# Tuning a nanobody against a ZPR1-type zinc finger protein

The target was a zinc finger ZPR1-type domain-containing protein from Thermoproteota.

Target sequence: MQSTDIDAREPQKINEMIIECPVCKEKSLKIEDYLYNMPIIGKVILTSGKCSTCGYKFNDVRLAEAGKPRKLVLKIERPEDLNALVVRASSASILIPELDLSMIPGPASEGFITTVEGVLERFLEAVDAACADPEADKTACEKARNMIEEAKQGKRKFTLVIVDPEGVSAIVSDKAREEPVSKEELAKLGYIVAED

Starting nanobody, numbered sequentially: EVQLVESGGGLVQPGRSLTLSCAASGFTVIFFYMGWYRQAPGKQRELVAAISYDDIDYADSVKGRFTISRDNAKNSIYLQMNSLRPEDTALYYCARGRRVGGEVEIFYWGQGTQVTVSS

Here is the predicted structure of the unmutated complex.
């Protein structure tokens, strides 16, 4: 397994600003953007924010070179496919149709870099949180957990789909494919789509 | 807060189709038993269709004509109603519950959407 997926070169700060914090409403949220040239992935922009008043913080990541709306598809057919790197910008949706899983961006969405297995871990954490509700259907929760665990173990094939209307997300794999994304698909995912 | 908002009801002629939608908020639909129920005037509320993760169930009277589905990205469930008959006329409710030992408990109901099938 190859280690170093991130260039050891120091990130370069390219922007800094202070804006209103969405939590406490004070003008004390410091936003910093860093340009970073990562091995294999290429140039990314890392964004961090921290409110000096209430402690709210967030992180985001995106490819430095934006493009047209993108739909990225990777079929996970073998255990080694789980090691593919994923750059998910906060604008992107992640879908796993066979497991009926989706991660749709909202106001508090964050970007991240992880592996396909790491994406599954994030889904598992979300399942555990939702299923802590005593009114949740135990059978549905057990099935969802089992499906994700089998997928993490390489025992279940699935398709990873990333839809990013800003074109700043990536799946790093020779097997990854880019497919057209329609206005209808974007609308179904809740994105605002201009007529023109 | 848990909310269930039905839409898509209306007046239609026999033999036609309608799609009902239920938008959910405050919870994730895939982890709950979700169903469509209906109540005609003077009758008890009855199950029409239900979905829980990958399990789907239909009332005998609607099998082959109605299809329940779920869109996890929109956190919604749907009821596609084809070949509508006058006896399908009812107030249709979206419902959330759970299965316990083969029994279904419903904890939340939507406000309902009226479906009227007549000439």
């Amino acid at each position: 397994m190859q280690s170093t997926d991130i260039d050891a070169r120091e990130p370069q700060k390219i922007n800094e600003m202070i804006i209103e914090c969405p939590v406490c409403k004070e003008k004390s949220l410091k936003i910093e953007d860093y340009l970073y040239n990562m091995p294999i992935i290429g140039k990314v922009i890392l964004t961090s924010g921290k409110c000096s008043t209430c402690g709210y913080k967030f992180n985001d990541v995106r490819l430095a070179e934006a493009g047209k709306p993108r739909k990225l598809v990777l079929k996970i057919e073998r255990p080694e496919d789980l090691n593919a790197l994923v750059v998910r910008a906060s604008s992107a949706s992640i879908l796993i149709p066979e497991l009926d899983l989706s991660m749709i961006p909202g106001p508090a969405s964050e970007g991240f870099i992880t592996t396909v297995e790491g994406v599954l871990e994030r889904f598992l954490e979300a399942v555990d949180a939702a299923c802590a509700d005593p009114e949740a259907d135990k059978t549905a929760c057990e099935k969802a957990r089992n499906m994700i665990e089998e997928a993490k173990q390489g025992k279940r094939k699935f398709t990873l789909v990333i839809v990013d209307p800003e074109g700043v997300s990536a799946i790093v794999s020779d097997k990854a494919r880019e497919e057209p994304v329609s206005k209808e698909e974007l609308a179904k995912l809740g994105y605002i789509v201009a007529e023109d | 807060e848990v909310q269930l908002v039905e839409s898509g009801g209306g007046l239609v002629q026999p033999g036609r189709s309608l799609t009902l939608s239920c938008a959910a908020s405050g919870f994730t639909v895939i982890f709950f038993y979700m169903g469509w129920y209906r109540q005609a005037p003077g009758k008890q509320r009855e199950l029409v269709a239900a979905i829980s993760y990958d399990d789907i169930d239909y009332a005998d009277s609607v099998k082959g004509r109605f299809t329940i589905s779920r869109d996890n990205a929109k956190n919604s469930i749907y009821l596609q109603m084809n070949s509508l008959r006058p006896e399908d006329t009812a107030l249709y409710y979206c419902a959330r519950g759970r299965r316990v030992g083969g029994e279904v408990e419903i904890f939340y109901w939507g406000q309902g959407t009226q479906v009227t099938v007549s000439s």

All structures and outcomes here came from computational prediction rather than measurement, and real binding may differ.

## CDR3 and the target's acidic loop

Round 1 tried R98→Y in CDR3, which probably made a far worse binder. The arginine had hydrogen-bonded to the backbone of target P134 and rested against E135, within an acidic loop. A rigid, uncharged ring may have suited that loop poorly, but the variant could not be placed reliably, so its contacts were unknown.

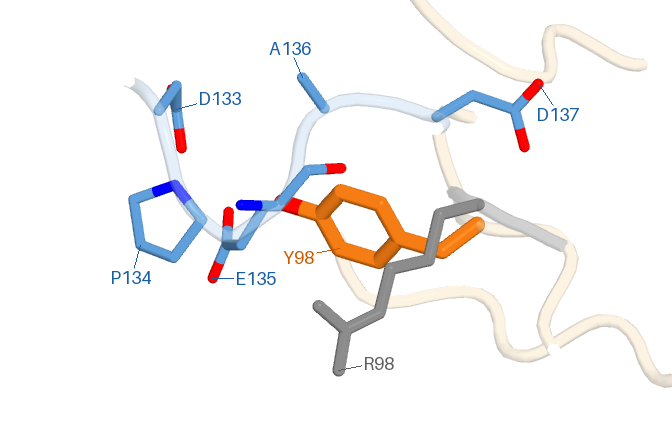
R98→Y laid onto the earlier pose beside target D133 to D137, with the old side chain gray, the new one orange and the target blue. In every panel, a dashed line is a polar contact in that particular model; the text counts only contacts that most of the models share.

Round 2 combined D55→S in CDR2 with R96→I, G97→S and R98→G in CDR3. The predicted verdict was strongly destabilizing for binding. In the incumbent, the best design so far, D55 had formed a salt bridge with target K143 and R96 another with target E135, which G97 grazed and R98 leaned on. No dependable pose emerged. Lost charge pairing was a plausible cause, though no single replacement could be blamed.

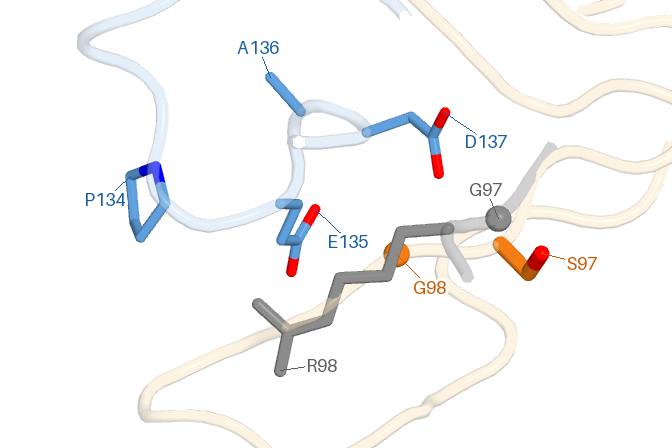
R98→G and G97→S laid onto the earlier pose near target P134, E135, A136 and D137.

In round 3, grafting G97→R onto the incumbent was predicted to loosen its grip greatly. The glycine had only brushed target E135, and the variant had no trustworthy placement. Extra positive charge might seem welcome near an acidic loop, but CDR3 may have needed glycine's small size or backbone freedom.

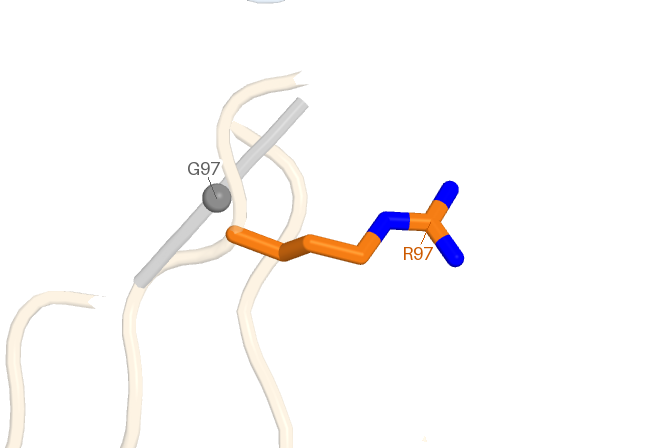
G97→R laid onto the earlier pose, with no target residue close enough to be drawn.

Round 4 made the CDR3 replacement R99→K, probably giving a better binder. The arginine had formed a salt bridge with target D137 and lain against T139, whereas lysine found no lasting partner. Elsewhere, binder F31 gained contact with target A140, while binder I30, S52 and Y53 lost their respective contacts with target D100, D137 and M147. These changes did not readily explain the gain. The variant became the incumbent.

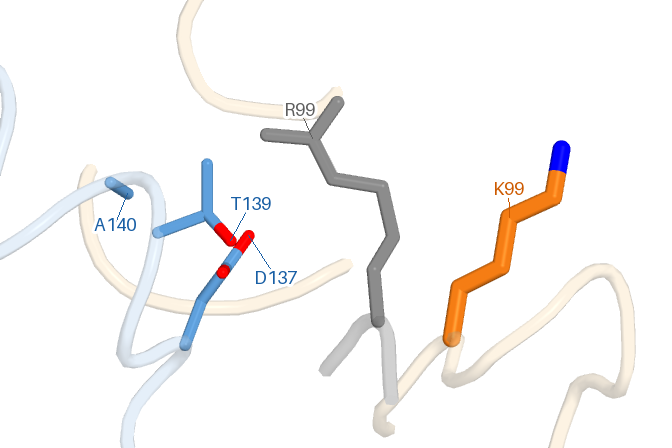
R99→K beside target D137, T139 and A140.

Round 5 brought F107→A, also in CDR3, and was computed to be stabilizing for binding. The phenylalanine had rested on target E135, but alanine made no consistent contact, and framework K74 parted from target K188. A large hydrophobic ring may have been a poor neighbor for a carboxylate, which prefers water or polar partners. A107 was carried forward with K99.

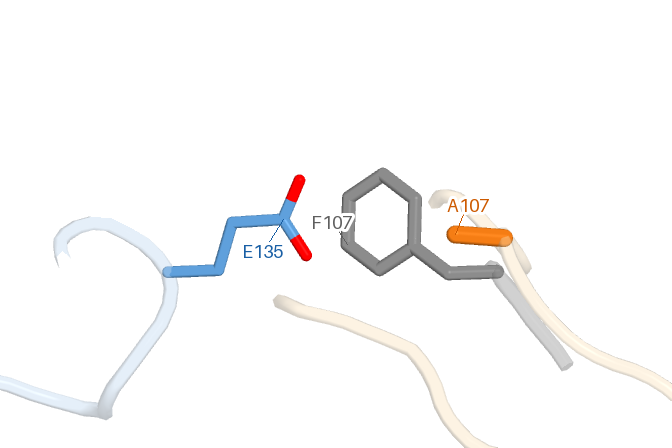
F107→A next to target E135.

## Around target D137

Adding S52→A to the incumbent's CDR2 in round 6 loosened its predicted grip sharply. The serine had no stable contact by then, and alanine merely skimmed target D137. Framework N72 gained a hydrogen bond to the backbone of target D100, but F31 lost target A140 and R96 lost a salt bridge it had acquired with target D133. Those indirect losses may have mattered more than the hydroxyl itself.

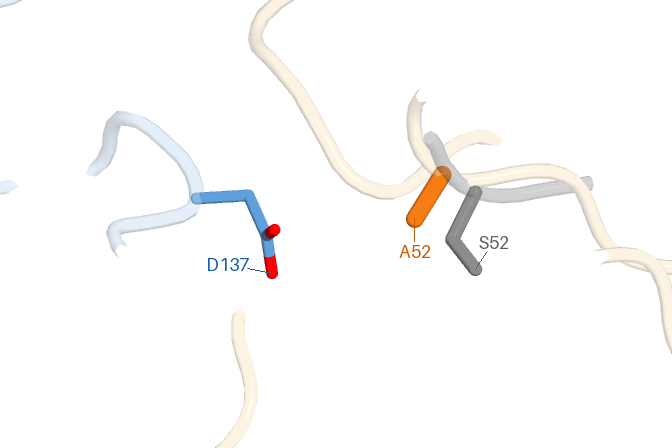
S52→A next to target D137.

Round 7 tried the reversal K99→R, which probably made a worse binder. Arginine regained its salt bridge with target D137, and the I30, S52 and Y53 contacts lost in round 4 returned. However, F31 slipped away from target A140 and A144, and N72 stopped packing against target D100. In this background, the salt bridge seemed to come at the expense of packing elsewhere.

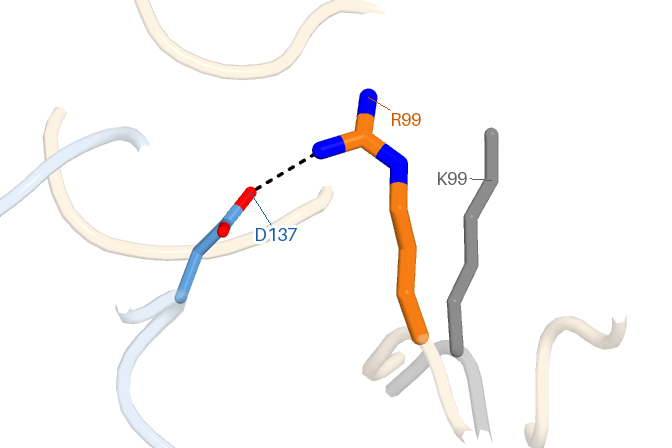
K99→R next to target D137.

## CDR1 against the target's helices and loop

Round 8 introduced F31→Y in CDR1. The modelled effect on binding was severely destabilizing. F31 had nestled among target V127, A130, C131, A140, C141 and A144, with its backbone hydrogen-bonded to that of target D137. The variant yielded no convincing pose. This largely nonpolar pocket probably offered neither room nor a partner for tyrosine's hydroxyl.

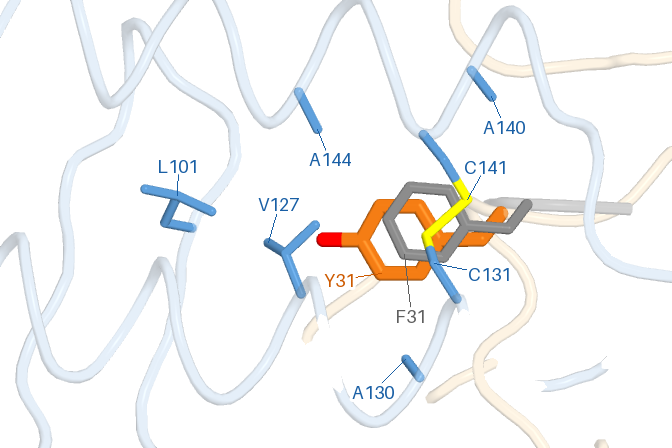
F31→Y among target L101, V127, A130, C131, A140, C141 and A144.

In round 9, putting T28→P into CDR1 was predicted to weaken the incumbent's hold. Proline settled against target A130, which threonine had only grazed, and K74 regained target K188. The added contacts did not explain the decline.

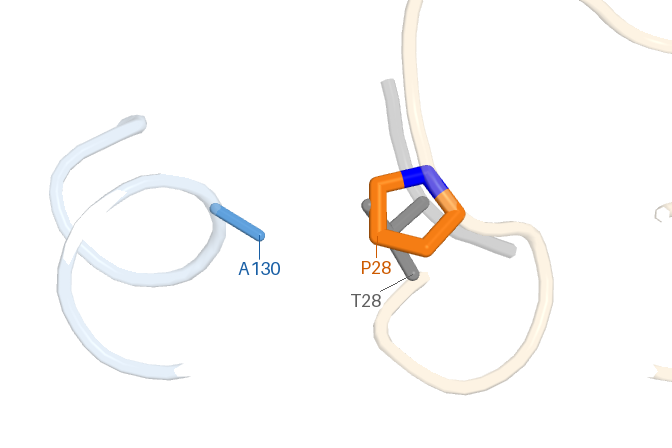
T28→P next to target A130.

Round 10 tested F32→L in CDR1, and the result was probably a much poorer binder. The ring had lain across target D133, E135 and A136, and with leucine the complex could not be modelled with confidence. A broad, flat face may have supported this loop in a way a branched side chain could not.

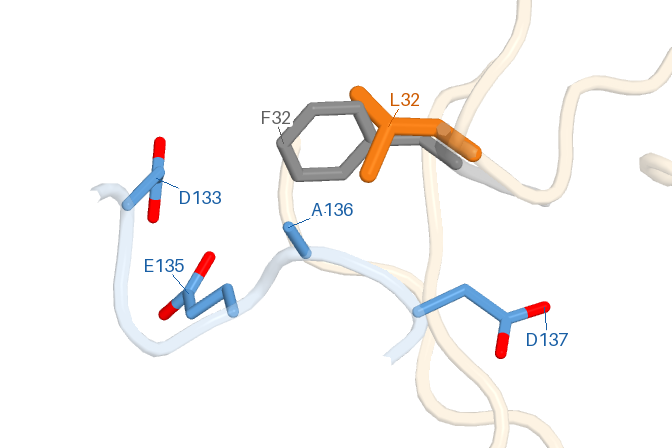
F32→L laid onto the earlier pose beside target D133, E135, A136 and D137.

## Across the three CDRs

Round 11 joined T28→P, S52→A, K99→R and A107→N. Together they were predicted to stabilize binding. P28 stayed in light contact with target A130, A52 now sat against target D137, R99 formed a salt bridge with that aspartate, and N107 just reached target E135. Binder Y53 gained a hydrogen bond to the backbone of target L99, plus packing against that residue and target M147. Meanwhile, F31 lost target A140, N72 its packing with target D100, and R96 its bridge to target D133.

The first three replacements had each fared worse alone, and A107→N was never isolated, so the credit belonged to the combination. All four entered the incumbent.

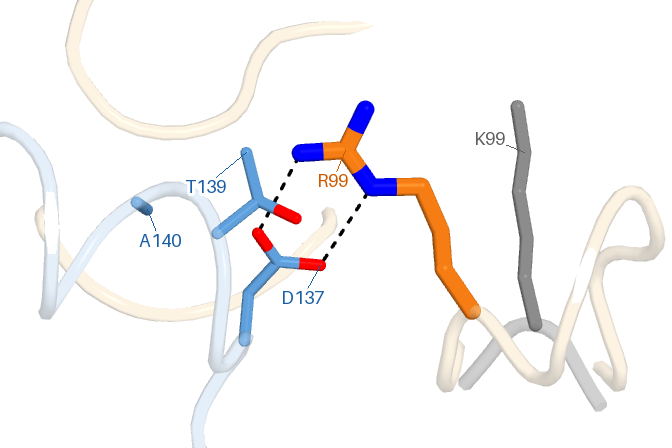
K99→R beside target D137, T139 and A140.

Grafting I30→G, D55→W, R98→K and Y108→F onto that design in round 12 loosened its expected grip. Binder position 30 traded faint contacts with target D100 and L101 for one with A140, and position 55 stayed unengaged. K98 leaned more firmly on target E135 than arginine had, while F108 grazed it as tyrosine did. P28, F31 and R96 picked up target A130, A140 and D133, respectively, but Y53 lost its hold on target L99 and A144, which may have outweighed those gains.

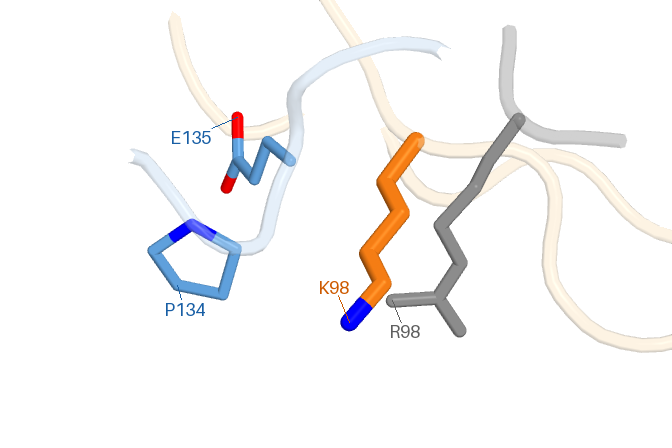
R98→K beside target P134 and E135.

Round 13 combined F31→L, Y53→N, D55→T and Y108→A, probably producing a far worse binder. Leucine stayed in the pocket and kept the backbone hydrogen bond, but exchanged target A130 and A144 for A140. Y53 had spanned target L99, A140, K143, A144 and M147, whereas asparagine reached only T139 and A140. Neither T55 nor A108 engaged the target. R98 and N107 gained polar bonds to target E135, but R96 lost its bridge there, and framework R70 and N72 lost bonds to target D100. Shrinking both aromatic anchors was a likely, though unisolated, cause.

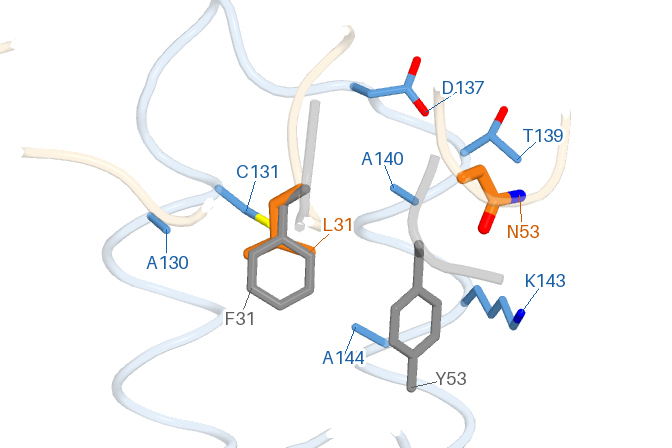
F31→L and Y53→N among target A130, C131, D137, T139, A140, K143 and A144.

Round 14 made the single replacement R99→Y, with a computed verdict of destabilizing for binding. Tyrosine swapped the salt bridge to target D137 for a hydrogen bond and packing. I30 gained contact with target D100, and R98 and N107 bonded to target E135, but Y53 stopped packing against target L99. Lost charge may have mattered, since both lysine and arginine had served here in incumbents.

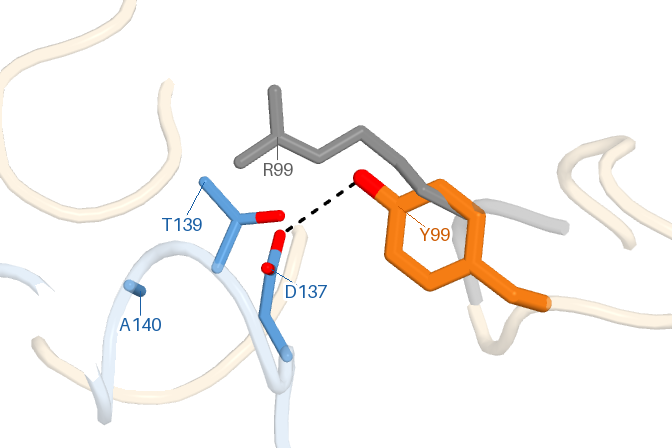
R99→Y beside target D137, T139 and A140.

In round 15, adding F31→L, A52→D, Y53→F and N107→Q to the incumbent greatly loosened its predicted grip. No reliable pose remained, so any explanation rested on the old contacts. Aspartate put negative charge where A52 had met target D137, and leucine offered less surface to the F31 pocket. Phenylalanine lacked the hydroxyl that probably linked Y53 to target L99, while glutamine lengthened a side chain at the fringe of target E135. Their effects could not be separated.

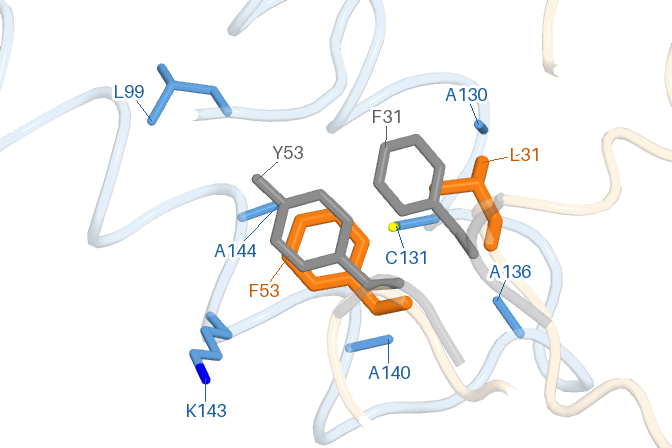
Y53→F and F31→L laid onto the earlier pose near target L99, A130, C131, A136, A140, K143 and A144.

## The whole interface

The best design overall came from round 11 and differed from the start by T28→P, S52→A and F107→N, with position 99 back at arginine. It was predicted to be a far better binder than the starting nanobody, with moderate confidence in its interface.

Final sequence: EVQLVESGGGLVQPGRSLTLSCAASGFPVIFFYMGWYRQAPGKQRELVAAIAYDDIDYADSVKGRFTISRDNAKNSIYLQMNSLRPEDTALYYCARGRRVGGEVEINYWGQGTQVTVSS

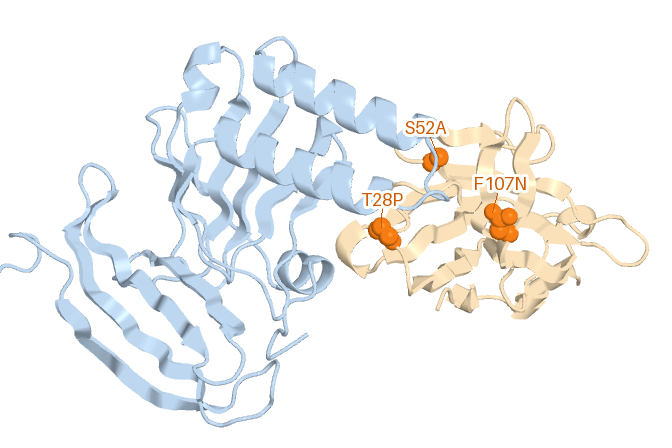
The final complex, with the target pale blue, the binder pale orange and the side chains that differ from the start as orange spheres.

The predictions favored an aromatic core on the binder: F31 in the nonpolar pocket between the target's helices, F32 across the adjoining loop, and Y53 reaching from target L99 to M147. The evidence was firmest for the phenylalanines, since Y53 was only replaced in combinations.

Around that core, the favored designs kept complementary charges and polar partners. In the best one, binder R96 and R99 paired with target E135 and D137, binder D54 with target K143, and framework R70 and N72 with target D100, while the small framework A73 rested against target I104 and L189. Binder position 99 did best with a positive side chain, lysine or arginine depending on the background, and position 107 with something smaller than phenylalanine.

The predictions argued against a hydroxyl on binder F31, leucine at 32, arginine at 97 and tyrosine at 98 or 99. They also favored judging replacements in context, because several that hurt alone belonged to the best combination.